# Nanobody edits against a Microbacteriaceae response regulator

A tyrosine near the end of the target chain offers a binder both an aromatic ring and a hydroxyl group. It lies on a helix of a response regulator transcription factor from Microbacteriaceae, and the sequence shown may be one domain of that protein. All structures and changes in binding described here are computational predictions, unconfirmed by measurement.

Target: LIATAAPHLGGRQTDDAERALADLTAREREIFQLIGQGRTNGEIAAALHLSDSTVKAHVGRVLSKLELRNRVDAVIRAYELGVVGH

Starting nanobody: QVKLEESGGGLVQAGRSLRLSCAASEHAFSSPLMGWFRQAPGKERESVAVILSINDFASYADSVKGRFTISRDNAKKTLYLQMNSLKPEDTAVYYCAAFDESRRRFASWGQGTQVTVSS

Predicted complex (target, then binder):
């Protein structure tokens, strides 16, 4: 008599990532992921059909909410949270 | 065995350039994210620049943007930092580091190389 186990469904994000990003709006999370993927503000603006100034404002809110000093630290944080991963 | 080793630091006049090199082991160089960090006397270590291995996209701290360029040589397994238009404020120990995905942090660090910029 042989039983087979059901496949386990895994995710890329942890509960820690969900808590860290809880204060971000959906748009802010999208911008945070694009920062981690190596997109400039101009590239984000073009991709999302936003002005450069609007993207800068969103980036500023993301940095503030995540307590990050600058964009380099946002890239690093995205990797720390596993939301970029390749 | 050292996995990351910086070189190229020294004493230079303001306005001049230096190129830092970081020789990396194959394991460290395979990291998805590598970077340069610096620590000035009496200050916390800060990120200077990072580069993504997948597409060589680079991001820079505001204080160095337009003056510094991070790059990689895959054949030599070497990370570079070209530092142009140096200022006294750039004086620091510079560290090369590689991100460890399993630990979710920069876990491989060099010993550092001193850069001193005189006015």

Numbering is sequential along each chain and follows no antibody scheme. Every edit is to the binder, and each candidate is compared with the parent, the best design so far.

At the start, binder P32, L33, L52 and F99 surround that tyrosine, target Y79. Binder F37, V50 and F106 meet target I76. In the framework, S47 hydrogen-bonds to target D73, and E44 forms a salt bridge with target R69.

## L52D+F57L+F99N+R104W

The first candidate changes L52 and F57 in CDR2, which touch target Y79 and the target's G38–T40 stretch, respectively. It also changes F99 and R104 in CDR3, both against target E80, with F99 reaching Y79 too. The combination is predicted to diminish binding greatly, and no reliable pose emerges. Losing two nonpolar neighbors of Y79 together may contribute, but no single edit can be blamed.

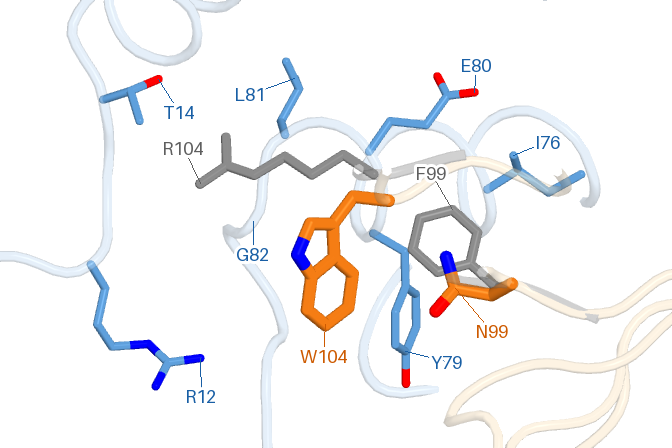
R104W and F99N laid onto the parent's pose near target Y79 and E80, with old side chains gray, new ones orange and target residues blue. The close-ups each come from a single predicted structure, whose polar contacts are dashed; only those that persist from model to model count as bonds in the text.

## N55Y+F57M+E101R+R104Y

In CDR2, N55 grazes target Q37 and F57 covers target G38–T40. In CDR3, E101 brushes target H86 and R104 rests on target E80. With all four replaced, the modelled interaction gets weaker.

The nanobody adopts a different pose. Y55 and R101 hydrogen-bond to the backbone of target G38 and G85, respectively, while M57 moves to target V72 and Y104 to target Q13 and G82. These new contacts apparently do not repay the loss of the original arrangement.

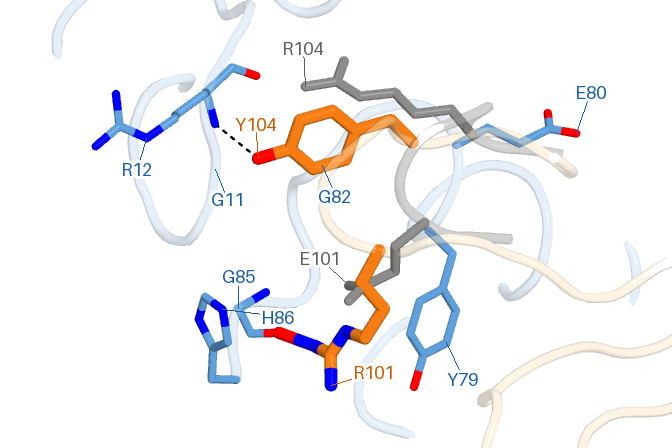
R104Y and E101R near target Y79, E80, G85 and H86.

## F99W+R104K

This candidate enlarges the CDR3 ring that lies against target Y79 and E80, and swaps the arginine beside E80 for lysine. The pair is computed to be unfavorable. W99 keeps both of the phenylalanine's partners, whereas K104 only skims target Y79, E80 and G82. Either the bulkier ring or the looser lysine could be responsible.

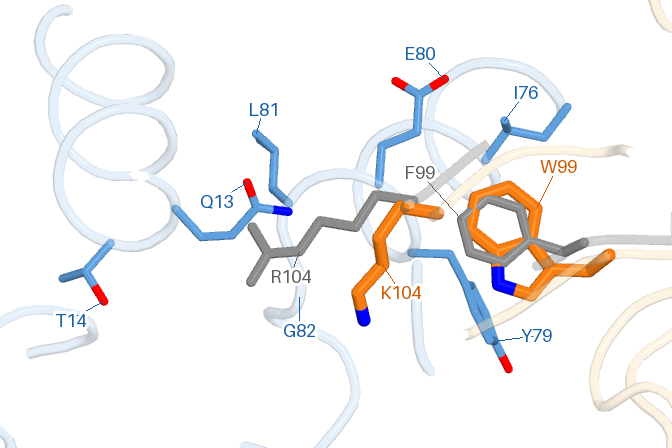
R104K and F99W beside target Y79, E80 and G82.

## M34L+S59E

M34 in CDR1 has no lasting contact with the target, and S59 in CDR2 only brushes target R71, V72 and V75. Replacing them is predicted to boost binding, and this candidate becomes the parent.

E59 lies against all three target residues and forms a salt bridge with R71, while L34 stays out of the interface. Glutamate probably suits the spot because its methylene groups can cover the valines as its carboxylate reaches the arginine, although the two edits are not tested separately.

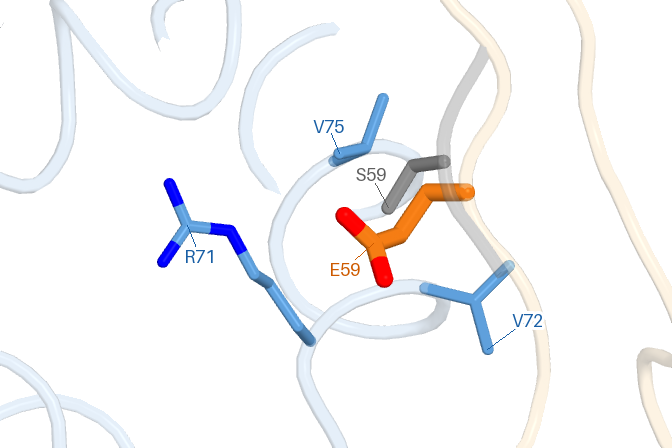
S59E with target R71, V72 and V75.

## N55I

N55 sits at the edge of CDR2's footprint, in light contact with target Q37 and G38. Isoleucine leaves predicted binding about the same, and the parent is kept. I55 merely grazes target Q37, G38 and R39, so it probably buries too little nonpolar surface to matter.

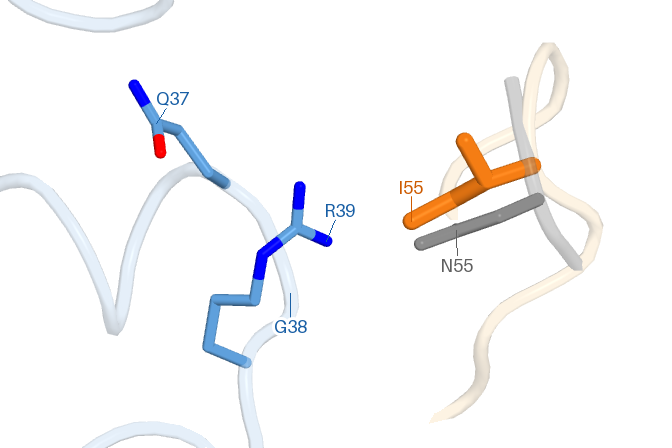
N55I near target Q37, G38 and R39.

## L52N

L52 in CDR2 leans on target Q37 and Y79. When it is exchanged for asparagine, which is similar in size but polar, the modelled interaction gets stronger. The edit is carried forward.

N52 hydrogen-bonds to Y79, and binder F57 gains a contact with target V75. The likely explanation is that this position is better used by a polar partner for the tyrosine than by a purely nonpolar one, with the resettled F57 perhaps helping.

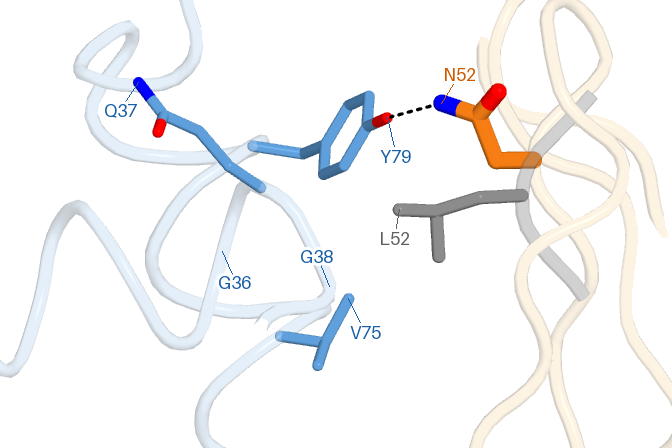
L52N with target Q37, V75 and Y79.

## N55S

In the new parent, N55 of CDR2 makes no persistent contact with the target. Shortening it to serine is computed to be neutral, and the edit is not adopted here. S55 is also out of contact, consistent with a position that contributes little directly.

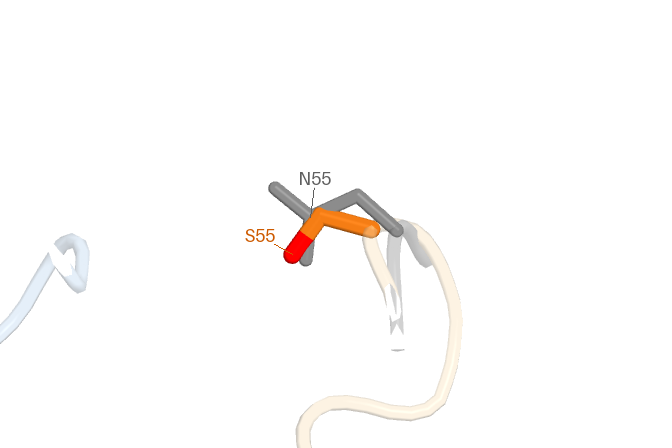
N55S, with no target residue close enough to be drawn.

## P32R+L33F+F57M+F99Y

P32 and L33 in CDR1 and F99 in CDR3 all touch target Y79, with L33 also reaching target V75 and F99 target E80. F57 in CDR2 covers target Q37, G38 and V75. Changing all four is computed to be strongly unfavorable, and the complex cannot be modelled with confidence. Three larger side chains may crowd Y79, though the loss of the F57 ring could also matter.

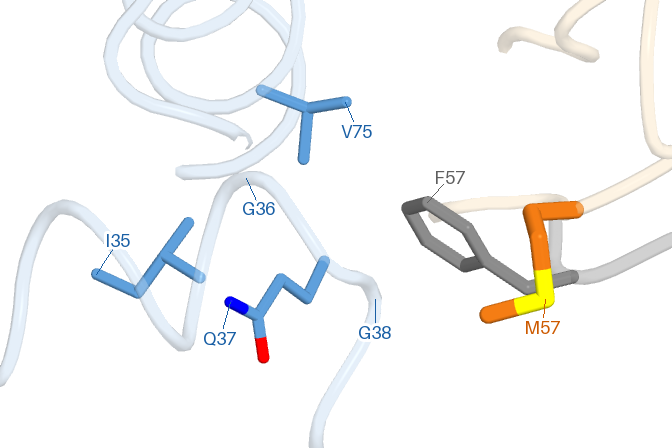
F57M near target Q37, G38 and V75.

## E59S+E101S

Serine replaces both E59, the CDR2 partner of target R71, V72 and V75, and E101, a CDR3 residue with no stable target contact. This is predicted to diminish binding.

S59 reaches only V72, and the salt bridge is gone. Binder N52 also loses its hydrogen bond to target Y79, and F57 slides from target V75 toward R39 and T40. Because S101 remains out of contact, position 59 is the likelier cause, and its glutamate may help hold CDR2 in place.

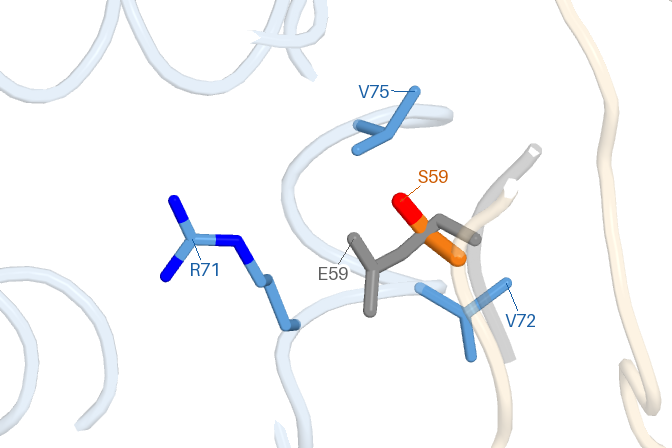
E59S beside target R71, V72 and V75.

## S53R+N55S+D56G+A58T

These four CDR2 residues lie around N52 and F57, and none touches the target consistently. The set is computed to be favorable and becomes the new parent.

The replacements make no lasting target contacts either, so the interface does not explain the gain. A change in loop shape or charge is possible. N55S alone is neutral, which points toward the other edits or the combination.

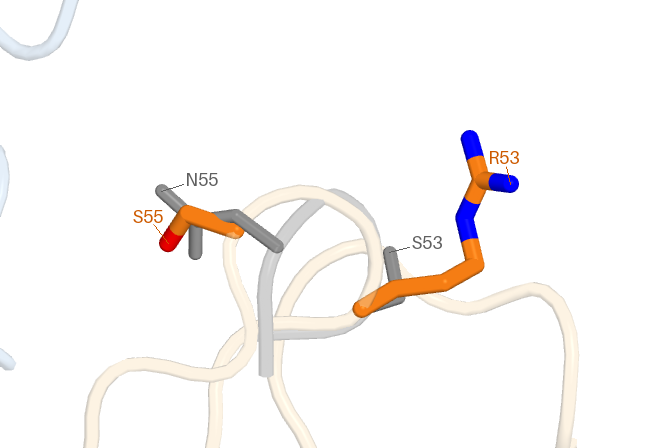
N55S and S53R, with no target residue near enough to appear.

## P32W+N52W+R104H+F106A

Tryptophans replace P32, which rests on target Y79, and N52, which hydrogen-bonds to it. In CDR3, the edits remove R104 from target E80 and G82 and the F106 ring from target I76. The modelled interaction gets far weaker, with no trustworthy pose to inspect. Crowding at Y79 and an uncovered I76 are both plausible causes.

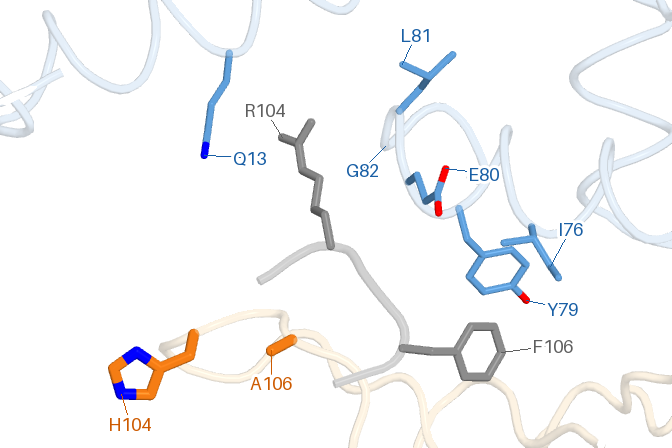
R104H and F106A laid onto the parent's pose near target I76, E80 and G82.

## N52L+R53A+S55N+E59S

Within CDR2, this candidate replaces N52, hydrogen-bonded to target Y79, and E59, salt-bridged to target R71, along with the noncontacting R53 and S55. It is predicted to diminish binding sharply.

L52 touches target Q37 and Y79 without the hydrogen bond, S59 keeps only target V72, and binder F57 leaves Q37 and V75. N55 gains a hydrogen bond to the Q37 backbone and binder L33 reaches target I76, but these seem poor compensation for the lost polar pairs.

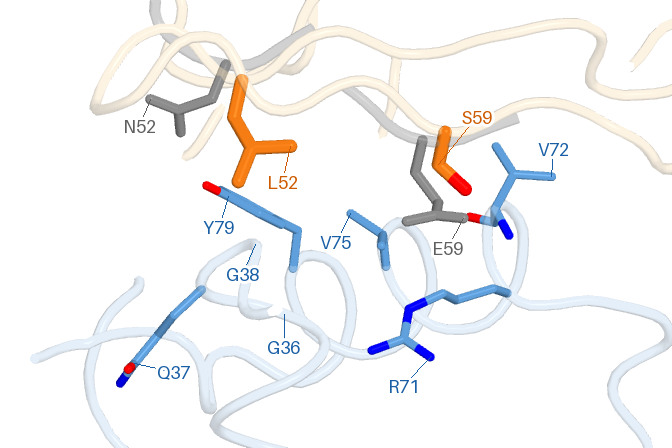
E59S and N52L with target Q37, R71, V72, V75 and Y79.

## N52L+E59S

Here only the CDR2 partners of target Y79 and R71 revert to their starting residues. The result is again computed to be strongly unfavorable.

L52 still touches Y79 and S59 hydrogen-bonds to the backbone of target V72, but the Y79 hydrogen bond and R71 salt bridge disappear. Binder F57 again loses target Q37 and V75. These two edits suffice for a large predicted loss without any change at positions 53 and 55, which supports N52 and E59 as joint anchors of the loop.

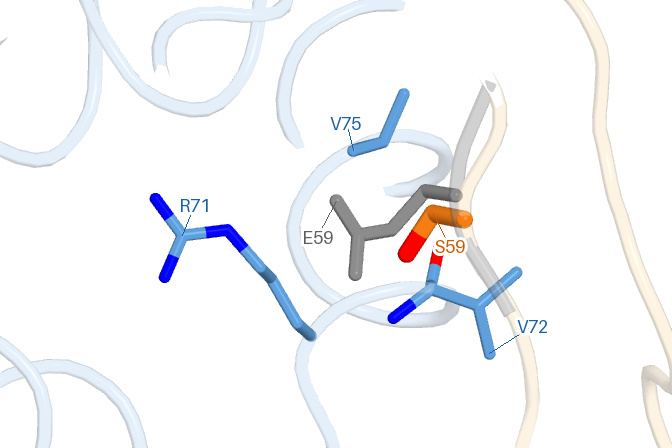
E59S with target R71, V72 and V75.

## L33A

L33 in CDR1 lies against target Y79. When it is trimmed to alanine, the modelled interaction gets weaker. A33 still touches the tyrosine and binder V50 gains target V75, but binder P32 loses its contact with Y79. Leucine probably supplies the bulk that keeps CDR1 fitted around the ring.

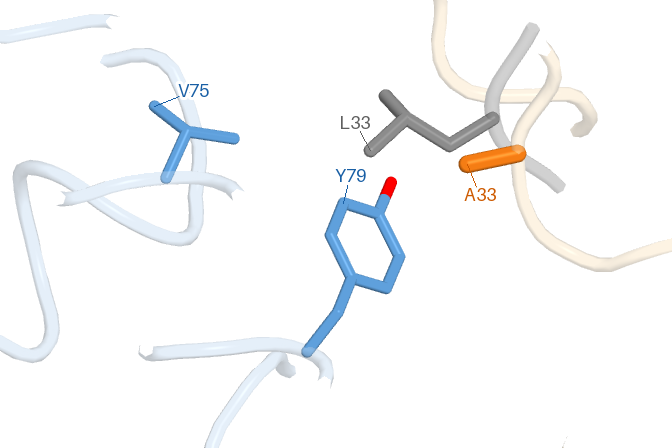
L33A beside target V75 and Y79.

## L33F+F99Y

Both residues flank target Y79, L33 from CDR1 and F99 from CDR3, and F99 also meets target E80. Enlarging them together is predicted to diminish binding substantially.

F33 reaches target V75 as well as Y79, and binder E44 regains its salt bridge with target R69. However, both Y99 and binder R104 lose contact with E80. The added bulk may push CDR3 off this end of the helix, though neither edit is isolated.

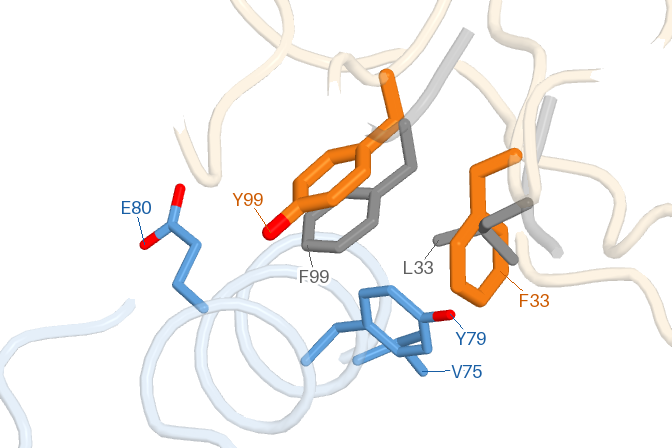
L33F and F99Y around target V75, Y79 and E80.

## N52D

Aspartate keeps the shape of N52, the CDR2 residue hydrogen-bonded to target Y79, and adds a negative charge. The modelled interaction is essentially unchanged, so the parent stays. D52 hydrogen-bonds to target Y79 and H86, while binder P32 loses touch with Y79. Either short polar side chain seems able to partner the tyrosine.

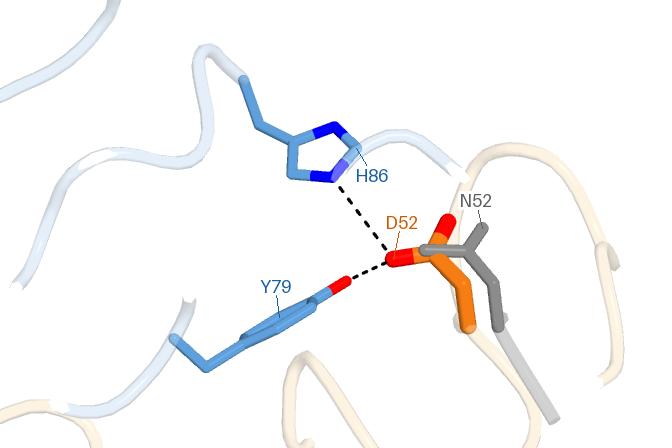
N52D with target Y79 and H86.

## N52D+F57D+R104I+F106A

The same edit beside target Y79 now accompanies three others. These replace F57 at target Q37, G38 and V75, R104 at target E80 and G82, and F106 at target I76. The combination is computed to be highly unfavorable and yields no dependable pose. Since N52D alone is tolerated, suspicion falls on the other edits, particularly the removal of two rings from largely nonpolar surfaces.

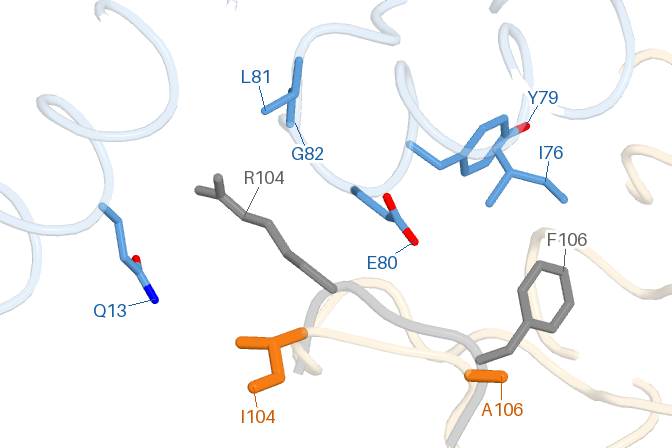
R104I and F106A laid onto the parent's pose near target I76, E80 and G82.

## R104T

R104 in CDR3 lies along target E80 and G82. Threonine makes little difference to predicted binding and is not carried forward. T104 retains the E80 contact, suggesting that neither length nor positive charge is essential here. In hindsight, this makes F99W the likelier liability in F99W+R104K, although lysine is never tested alone.

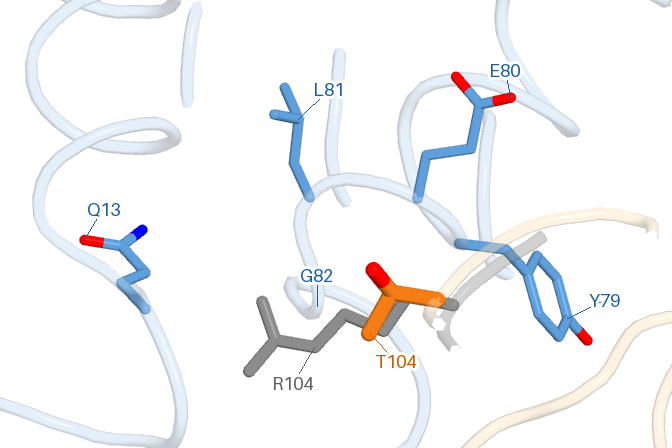
R104T near target Y79, E80 and G82.

## The final design

The best design overall carries M34L+L52N+S53R+N55S+D56G+A58T+S59E. Its interface is modelled with confidence, and it is predicted to bind far more strongly than the starting nanobody.

Final nanobody: QVKLEESGGGLVQAGRSLRLSCAASEHAFSSPLLGWFRQAPGKERESVAVINRISGFTEYADSVKGRFTISRDNAKKTLYLQMNSLKPEDTAVYYCAAFDESRRRFASWGQGTQVTVSS

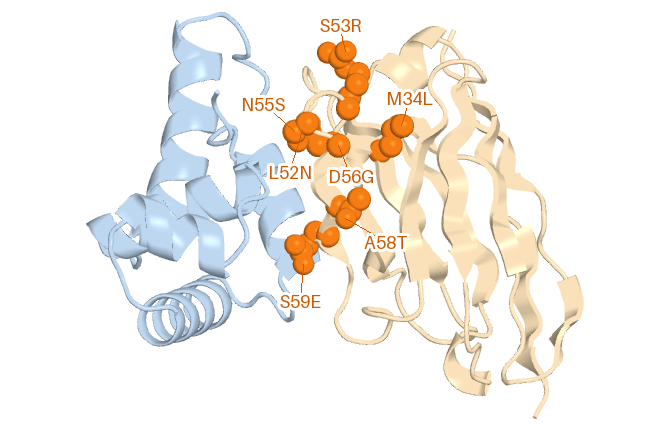
The whole final complex, with the target pale blue, the binder pale orange and side chains that differ from the start as orange spheres.

## What the target wants from a binder

The predictions favor a close nonpolar fit along the target's R71–E80 helix, secured by polar partners in CDR2. Binder position 52 does best with asparagine or aspartate hydrogen-bonded to target Y79. Position 59 favors glutamate, which pairs with target R71 and covers V72 and V75.

Around Y79, the favored binder residues are P32, L33 and F99. Binder F37, V50 and F106 cover target I76, S47 hydrogen-bonds to target D73, and F57 spans target Q37, G38 and V75. Of these, only L33 is edited alone, so support for the rest comes from contacts or combined edits. Binder positions 55 and 104 appear more permissive.

The predictions argue against shrinking L33, reverting positions 52 and 59 to leucine and serine, enlarging several neighbors of Y79 at once, and combinations that remove the F57 or F106 ring.